# Editing a minibinder against a Haliotis L-selectin-like protein

The target is an L-selectin-like protein from Haliotis, possibly a single domain of it, and the binder is a 68-residue minibinder.

Target sequence: MGKRCIKVVTDPLNRNSARDHCKDYSADLITLENQAKIGEIRDFMVANGHGSGNERYWTGASQINGGWLWMNNGMTFSSTSDIWCNGEPSDITEECAAIASPTFPCIFDVVCSGTYKFVCEIQF

Starting binder: NPPDPFQPIPRDGGRPISAHQALDNAIEALERRGTASEALLERLRAARATPDEDEAERRFIEALNAPQ

Predicted structure:
């Protein structure tokens, strides 16, 4: 019954510009709430030809005072969540997070001014 | 073929809303934001006006993927 619409954007932008792009289509940057969704996103990205390289993709994660949340819904998540790549988050001054690889889409913290590809989603 | 279209994927156990409600939400958000193209808004409004929910959904996705 429920669906999500996903768009992988391959023209790299900084995190805030990436979010603005998604929001111009009534979407937002992807959230990765759990391993089941991560599996769906991995399968989608691989099926659509992404993941042949070391490519990184913005998410909607944001850090506030050492705590992490998804910007689109305000839901918090732990720095010890299993969605983090091993050893991440590694630097409390990095307030954004990106997918490390489409074929193994754990996340890692990064400076928000970097430029990466990104994933927009709409849930309905 | 254009790269990177919006593509639907099914989700199990989600909290679904109807296509009409999703279109209402999208149009409201885009009107409040003010930066979406008028062509996109016109297509979304046409999709919203479609009485059949399944066809409205299809037109929603088509609108998102149409050239701006």
């Amino acid at each position: 019954m429920g669906k999500r619409c996903i768009k992988v954007v391959t023209d790299p932008l900084n995190r805030n510009s990436a979010r603005d792009h998604c929001k111009d289509y009534s979407a937002d940057l992807i959230t990765l709430e759990n391993q089941a969704k991560i599996g769906e996103i991995r399968d989608f990205m691989v099926a659509n030809g992404h993941g042949s390289g070391n490519e990184r993709y913005w998410t909607g994660a944001s850090q506030i005072n050492g705590g992490w949340l998804w910007m689109n819904n305000g839901m918090t998540f732990s720095s010890t969540s299993d969605i983090w790549c091993n050893g991440e988050p590694s630097d409390i001054t990095e307030e954004c997070a990106a997918i490390a690889s489409p074929t193994f889409p754990c996340i890692f913290d990064v400076v928000c001014s970097g430029t990466y590809k990104f994933v927009c989603e709409i849930q309905f | 073929n254009p790269p990177d279209p919006f593509q639907p994927i099914p989700r199990d156990g989600g909290r679904p809303i109807s296509a009409h409600q999703a279109l209402d939400n999208a149009i409201e958000a885009l009107e409040r934001r003010g930066t979406a193209s008028e062509a996109l808004l016109e297509r979304l409004r046409a999709a919203r006006a479609t009485p059949d929910e399944d066809e409205a959904e299809r037109r929603f996705i088509e609108a998102l993927n149409a050239p701006q």

All structures and all effects on binding described here are computed, not measured.

The binder's strand pairs with the target's N-terminal stretch: binder Gln7, Ile9 and Arg11 make backbone hydrogen bonds to target Ile6, Arg4 and Gly2. Just before the strand, binder Phe6 nestles among target Cys5, Lys7, Tyr25, Ala27, Cys120 and Ile122. The binder's three helices cover target Tyr25 and Phe124 and supply salt bridges, from Arg33 to target Asp20 and Asp24 and from Glu57 to target Lys3.

Each step edits the incumbent, the best design so far. Residues belong to the binder unless marked as the target's.

## Step 1: Arg33Gln + Thr35Ser

If Arg33Gln + Thr35Ser is applied, predicted binding falls sharply. In the incumbent, Arg33 on the first helix pairs with target Asp20 and Asp24, while loop residue Thr35 hydrogen-bonds to the latter. Neutral glutamine cannot form salt bridges, a likely cost, but the variant has no reliable pose to inspect.

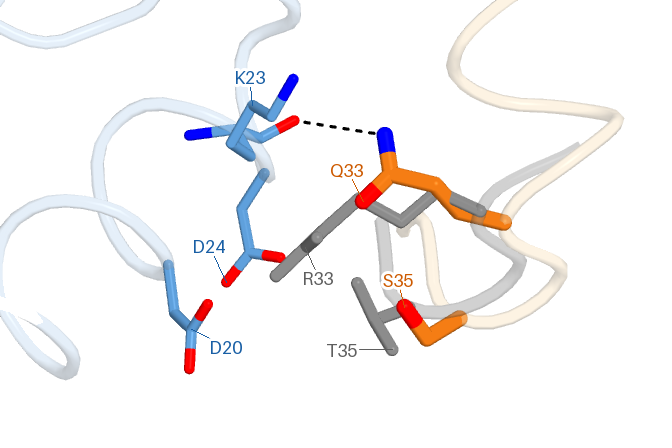
Arg33Gln + Thr35Ser near target Asp20, Lys23 and Asp24, with old side chains gray, new ones orange and target residues blue. Each close-up shows one of several predicted models, with close polar atoms joined by dashes; the text counts only contacts that most of the models share.

## Step 2: Arg11His + Glu57Gln

Consider Arg11His + Glu57Gln: predicted affinity is lowered. Arg11 holds the strand's end against target Gly2, Lys3 and Arg4, whereas histidine makes no lasting contact. On the third helix, Gln57 trades the salt bridge to target Lys3 for contact with target Met1. Either loss could matter.

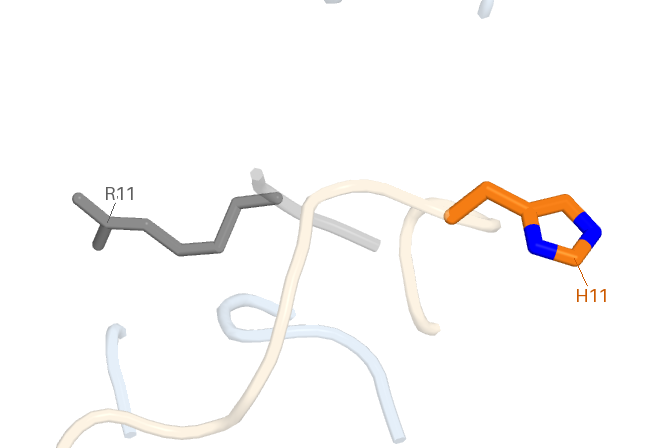
Arg11His, with the old binder overlaid on the new pose and no target residue near enough to draw.

## Step 3: Pro10Glu

After Pro10Glu, the modelled interface is about as stable as before. This strand proline only grazes target Gly2 and Glu40. Glutamate rests against target Met1 and Lys3, but Asp4 loses a hydrogen bond to target Thr10, perhaps offsetting that gain. The starting design stays.

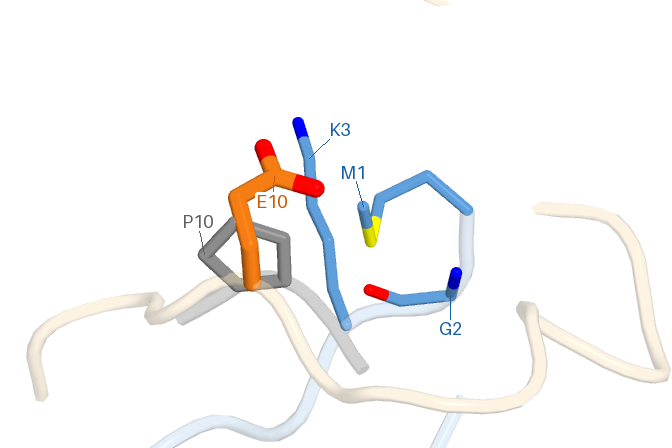
Pro10Glu beside target Met1, Gly2 and Lys3.

## Step 4: Phe6Trp + Ala19Val

Introducing Phe6Trp + Ala19Val is predicted to raise binding. Tryptophan keeps all of phenylalanine's neighbors and adds target Ile6. On the first helix, valine reaches target Phe124, where alanine had no consistent partner. Both may bury more nonpolar surface, and their shares cannot be separated. This variant becomes the incumbent.

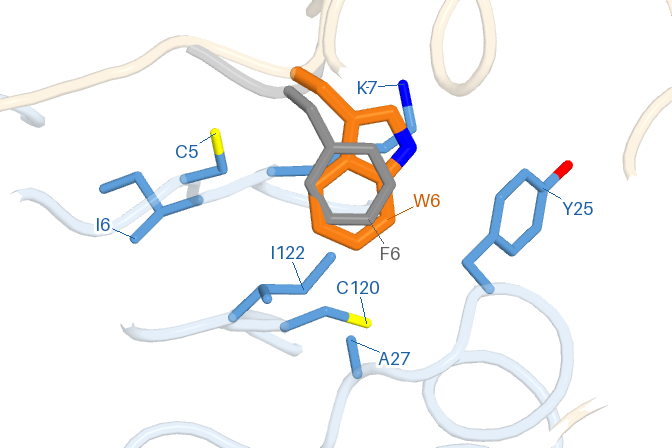
Phe6Trp among target Cys5, Ile6, Lys7, Tyr25, Ala27, Cys120 and Ile122.

## Step 5: Ile9Trp + Phe60Asp

Of the incumbent and the Ile9Trp + Phe60Asp variant, the better predicted binder is the incumbent, by far. Ile9 lies against target Arg4, Ile6 and Phe44, and Phe60, on the third helix, against target Phe124. The variant cannot be placed with confidence. Tryptophan may crowd the strand, and aspartate may put a charge against an aromatic ring.

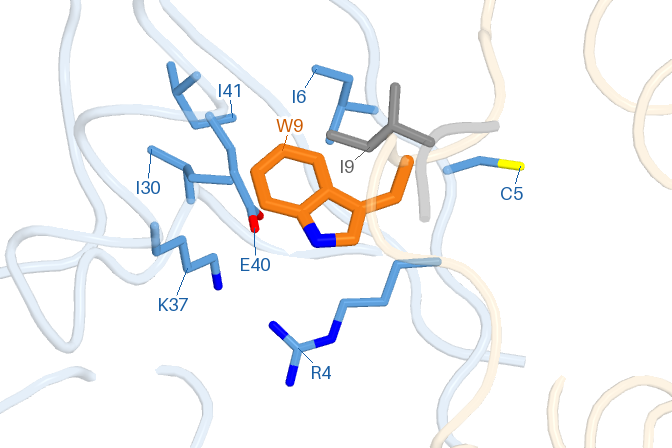
Ile9Trp with nearby target residues, including Arg4, Ile6, Glu40 and Ile41.

## Step 6: Ile17Val

If Ile17Val is applied, predicted binding stays about flat. Either loop side chain touches target Phe124, so isoleucine's extra carbon appears dispensable. The incumbent keeps Ile17.

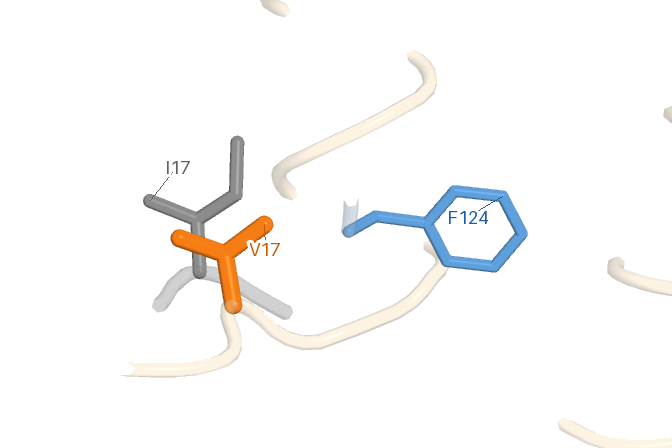
Ile17Val next to target Phe124.

## Step 7: Pro5Arg

Consider Pro5Arg: computed affinity rises, and the edit is carried forward. Both residues merely brush target Ile6 and Lys7. Neighboring Asp4, however, exchanges hydrogen bonds to target Lys7 and His50 for bonds to target Thr10 and contact with target Val9. Removing proline's rigid ring may let this loop settle differently.

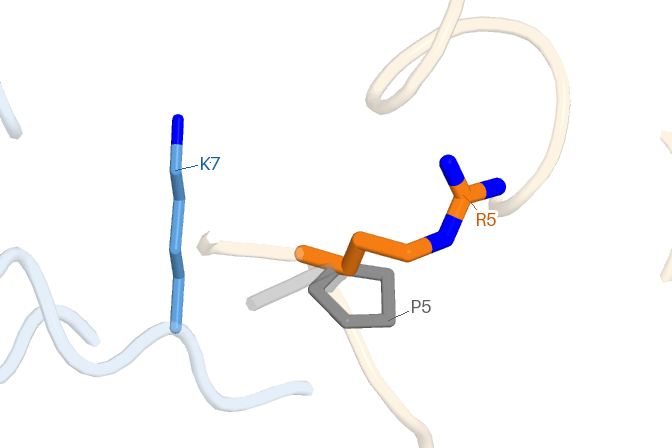
Pro5Arg near target Lys7.

## Step 8: Gln7Arg + Leu64Phe

After Gln7Arg + Leu64Phe, the interface is predicted to be much less stable. Arginine preserves the strand pairing but loses glutamine's hydrogen bond to target Asn48. On the third helix, Phe64 meets target Tyr25 and Ile122, as leucine does. Contacts elsewhere with target Met1, Gln123 and Phe124 are lost, suggesting that added bulk shifts the binder.

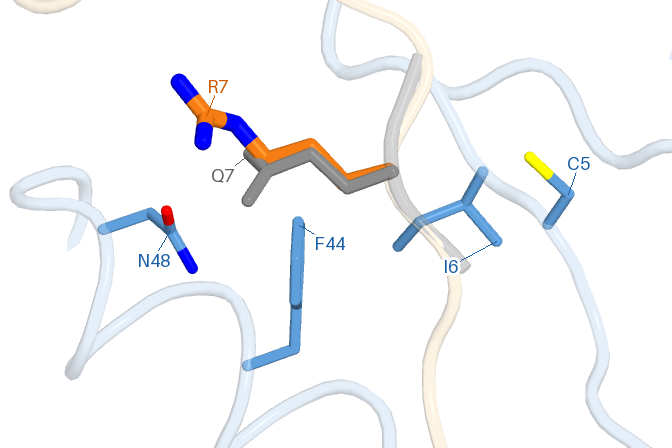
Gln7Arg with target Cys5, Ile6, Phe44 and Asn48.

## Step 9: Ala26Lys

Introducing Ala26Lys is expected to lower binding greatly. Alanine, on the first helix, scarcely reaches target Ser26. Lysine hydrogen-bonds to that residue's backbone and touches target Ile122, yet Arg11 loses its backbone pairing with target Gly2. The long side chain may gain local contacts at the strand's expense.

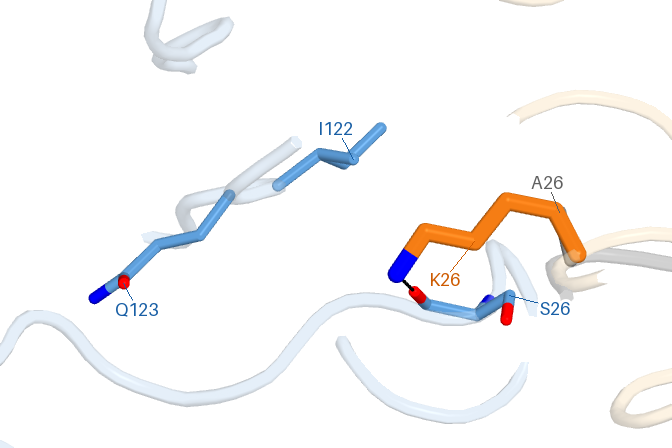
Ala26Lys beside target Ser26, Ile122 and Gln123.

## Step 10: Trp6Asp

Between the incumbent and the Trp6Asp variant, the prediction strongly favors the incumbent. Tryptophan fills the largely nonpolar site around target Cys5, Tyr25 and Ile122. Small, charged aspartate presumably cannot replace that packing, and no dependable pose emerges.

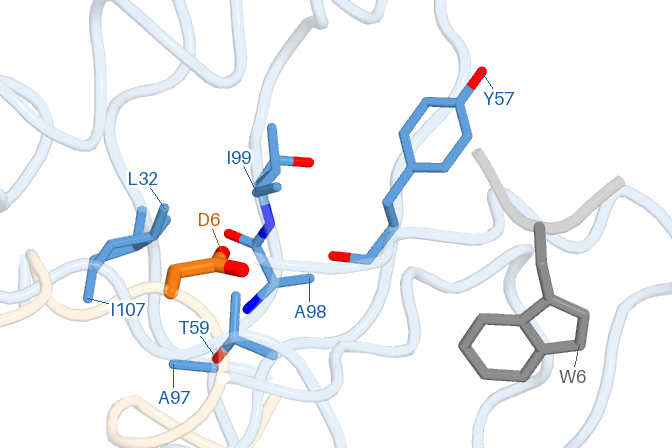
Trp6Asp, with the variant overlaid on the earlier pose and target residues including Leu32, Tyr57, Ile99 and Ile107 drawn.

## Step 11: Pro3Arg + Pro10Glu

If Pro3Arg + Pro10Glu is applied, predicted binding goes up, and both edits join the incumbent. Loop position 3 has no stable contact before or after, and position 10 remains marginal. Asn1 gains a hydrogen bond to target Thr10, although Asp4 now approaches the like-charged target Asp11. Pro10Glu alone changed little on an earlier background, which hints at a role for Pro3Arg without establishing it.

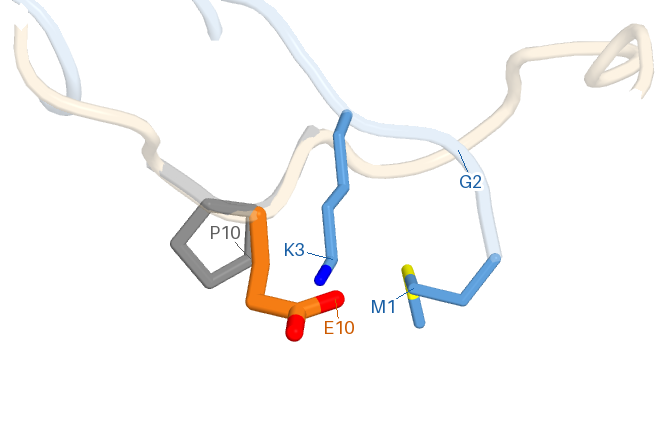
Pro10Glu with target Met1, Gly2 and Lys3.

## Step 12: Asp4Pro + Glu10Pro

Consider Asp4Pro + Glu10Pro: modelled affinity drops steeply. Pro4 touches target Lys7 but lacks aspartate's hydrogen bonds to target Thr10, and Asn1 loses its bond there too. Pro10 leans on target Met1, which glutamate only skims. Since earlier incumbents tolerate Pro10, the loosened N-terminal loop is the likelier cause.

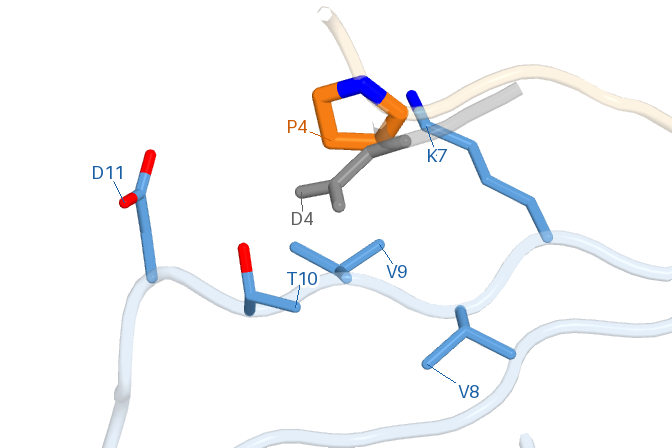
Asp4Pro alongside target Lys7 through Asp11.

## Step 13: Gln7Lys + Glu57Met

After Gln7Lys + Glu57Met, the computed interface is roughly as stable as before. Lysine retains the strand pairing and the hydrogen bond to target Asn48. Methionine still touches target Lys3 and Phe124 but forms no salt bridge, which suggests that bridge is dispensable here. Neither edit is kept.

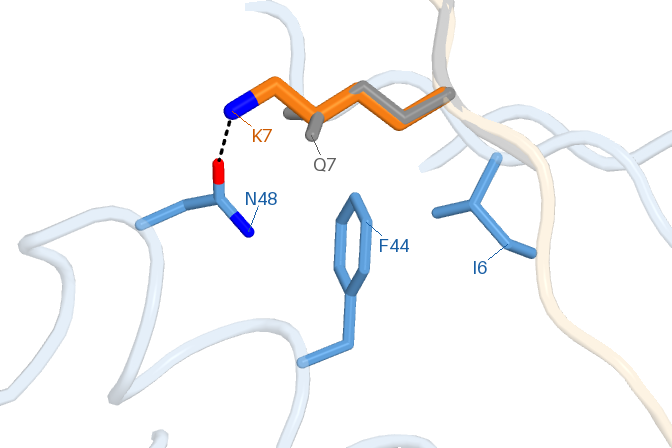
Gln7Lys near target Ile6, Phe44 and Asn48.

## Step 14: Leu40Ala

Introducing Leu40Ala is predicted to lower binding. Leucine reaches from the second helix to target Tyr25, while alanine falls short. Contacts gained elsewhere apparently do not compensate for the lost packing on that ring.

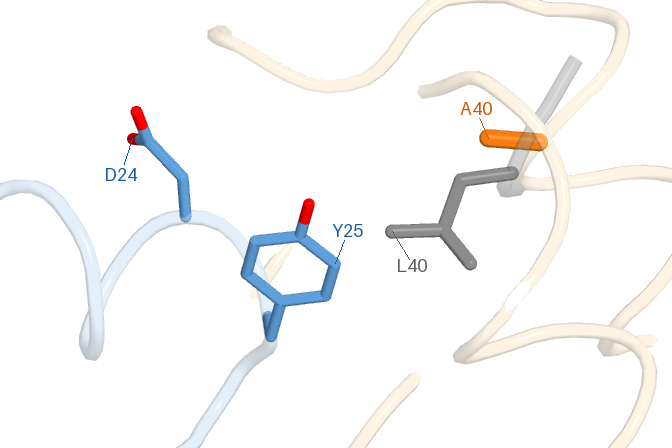
Leu40Ala beside target Asp24 and Tyr25.

## Step 15: Pro8Ala

Of the incumbent and the Pro8Ala variant, the better predicted binder is the variant, which takes over. Both residues hardly touch target Arg4 and Cys5, so direct contacts do not explain the gain. Alanine may suit the strand's backbone better. Arg11 also escapes the like charge of target Arg4, though it loses a hydrogen bond to target Gln123.

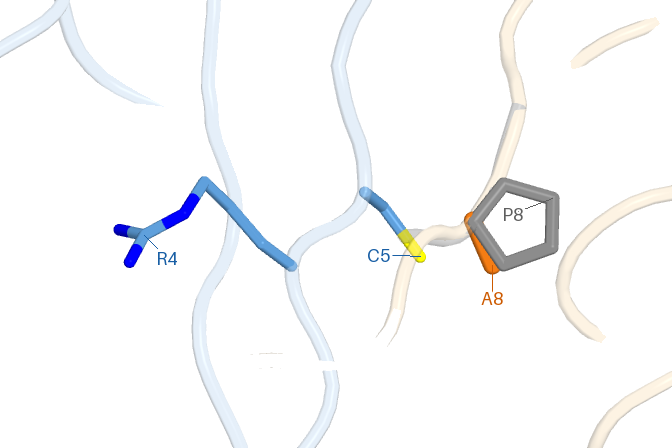
Pro8Ala next to target Arg4 and Cys5.

## Step 16: Glu10Gln + Arg33Gly

If Glu10Gln + Arg33Gly is applied, expected binding goes far down. Gln10 loses glutamate's packing against target Met1 and Lys3. Gly33 gives up the salt bridges to target Asp20 and Asp24 and the contact with target Lys23, and glycine may also weaken the helix.

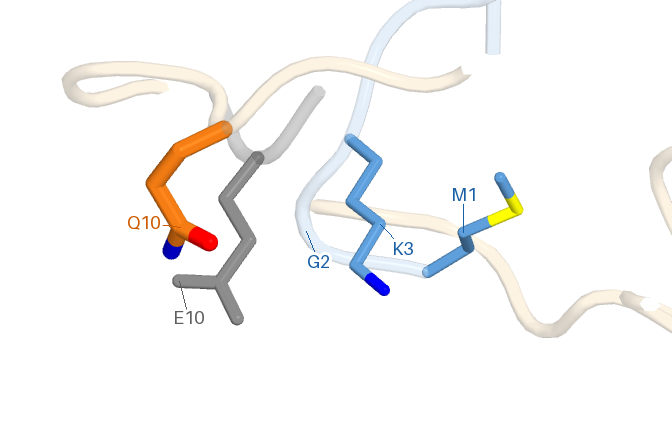
Glu10Gln near target Met1, Gly2 and Lys3.

## Step 17: Arg33Ser + Phe60Met

Consider Arg33Ser + Phe60Met: predicted affinity is greatly reduced. Methionine keeps the contact with target Phe124 and adds target Ile122, while serine loses arginine's salt bridges. Every variant lacking Arg33 fares far worse, which implicates those bridges, although each carries a second edit.

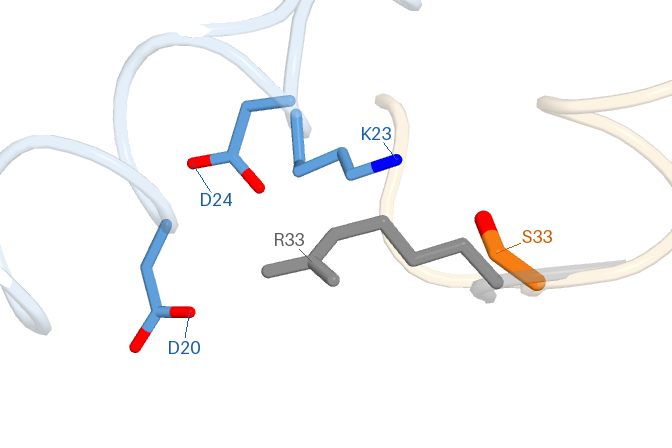
Arg33Ser with target Asp20, Lys23 and Asp24.

## The resulting design

The best design is the one from step 15, carrying Pro3Arg + Pro5Arg + Phe6Trp + Pro8Ala + Pro10Glu + Ala19Val. It is predicted to bind far better than the start, with a confidently modelled interface.

Final binder: NPRDRWQAIERDGGRPISVHQALDNAIEALERRGTASEALLERLRAARATPDEDEAERRFIEALNAPQ

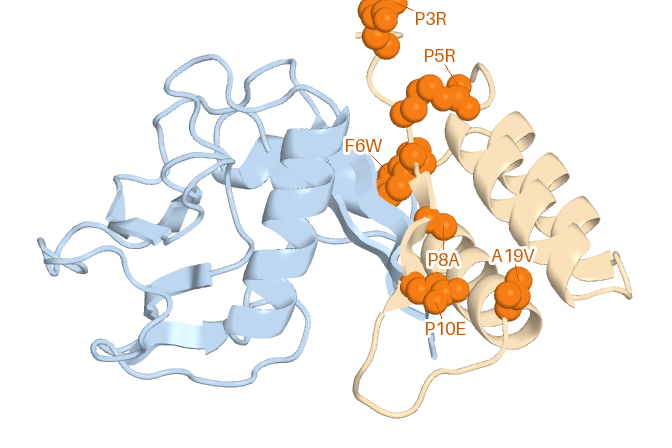
The final complex, with the target pale blue, the binder pale orange and side chains that differ from the start as orange spheres.

## What this target wants

The predictions favor a strand paired through binder positions 7, 9 and 11, preceded by a large aromatic residue at 6. Asp4 holds the loop to target Thr10, and position 7 appears to suit a hydrogen-bond partner for target Asn48. Designs without proline at 5 and 8 do better, and the same may hold at 3.

On the helices, the predictions favor arginine at 33, facing target Asp20 and Asp24, and a leucine-sized side chain at 40 against target Tyr25. The best design also keeps Leu30 and Leu64 on that ring and surrounds target Phe124 with nonpolar residues at 17, 19, 22 and 60. Positions 10, 17 and 57 allow some variation.

The predictions argue against aspartate at 6, lysine at 26 and alanine at 40. Evidence from paired edits also cautions against losing Arg11 or Arg33, proline at 4, arginine at 7, extra bulk at 9 or 64, and negative charge at 60.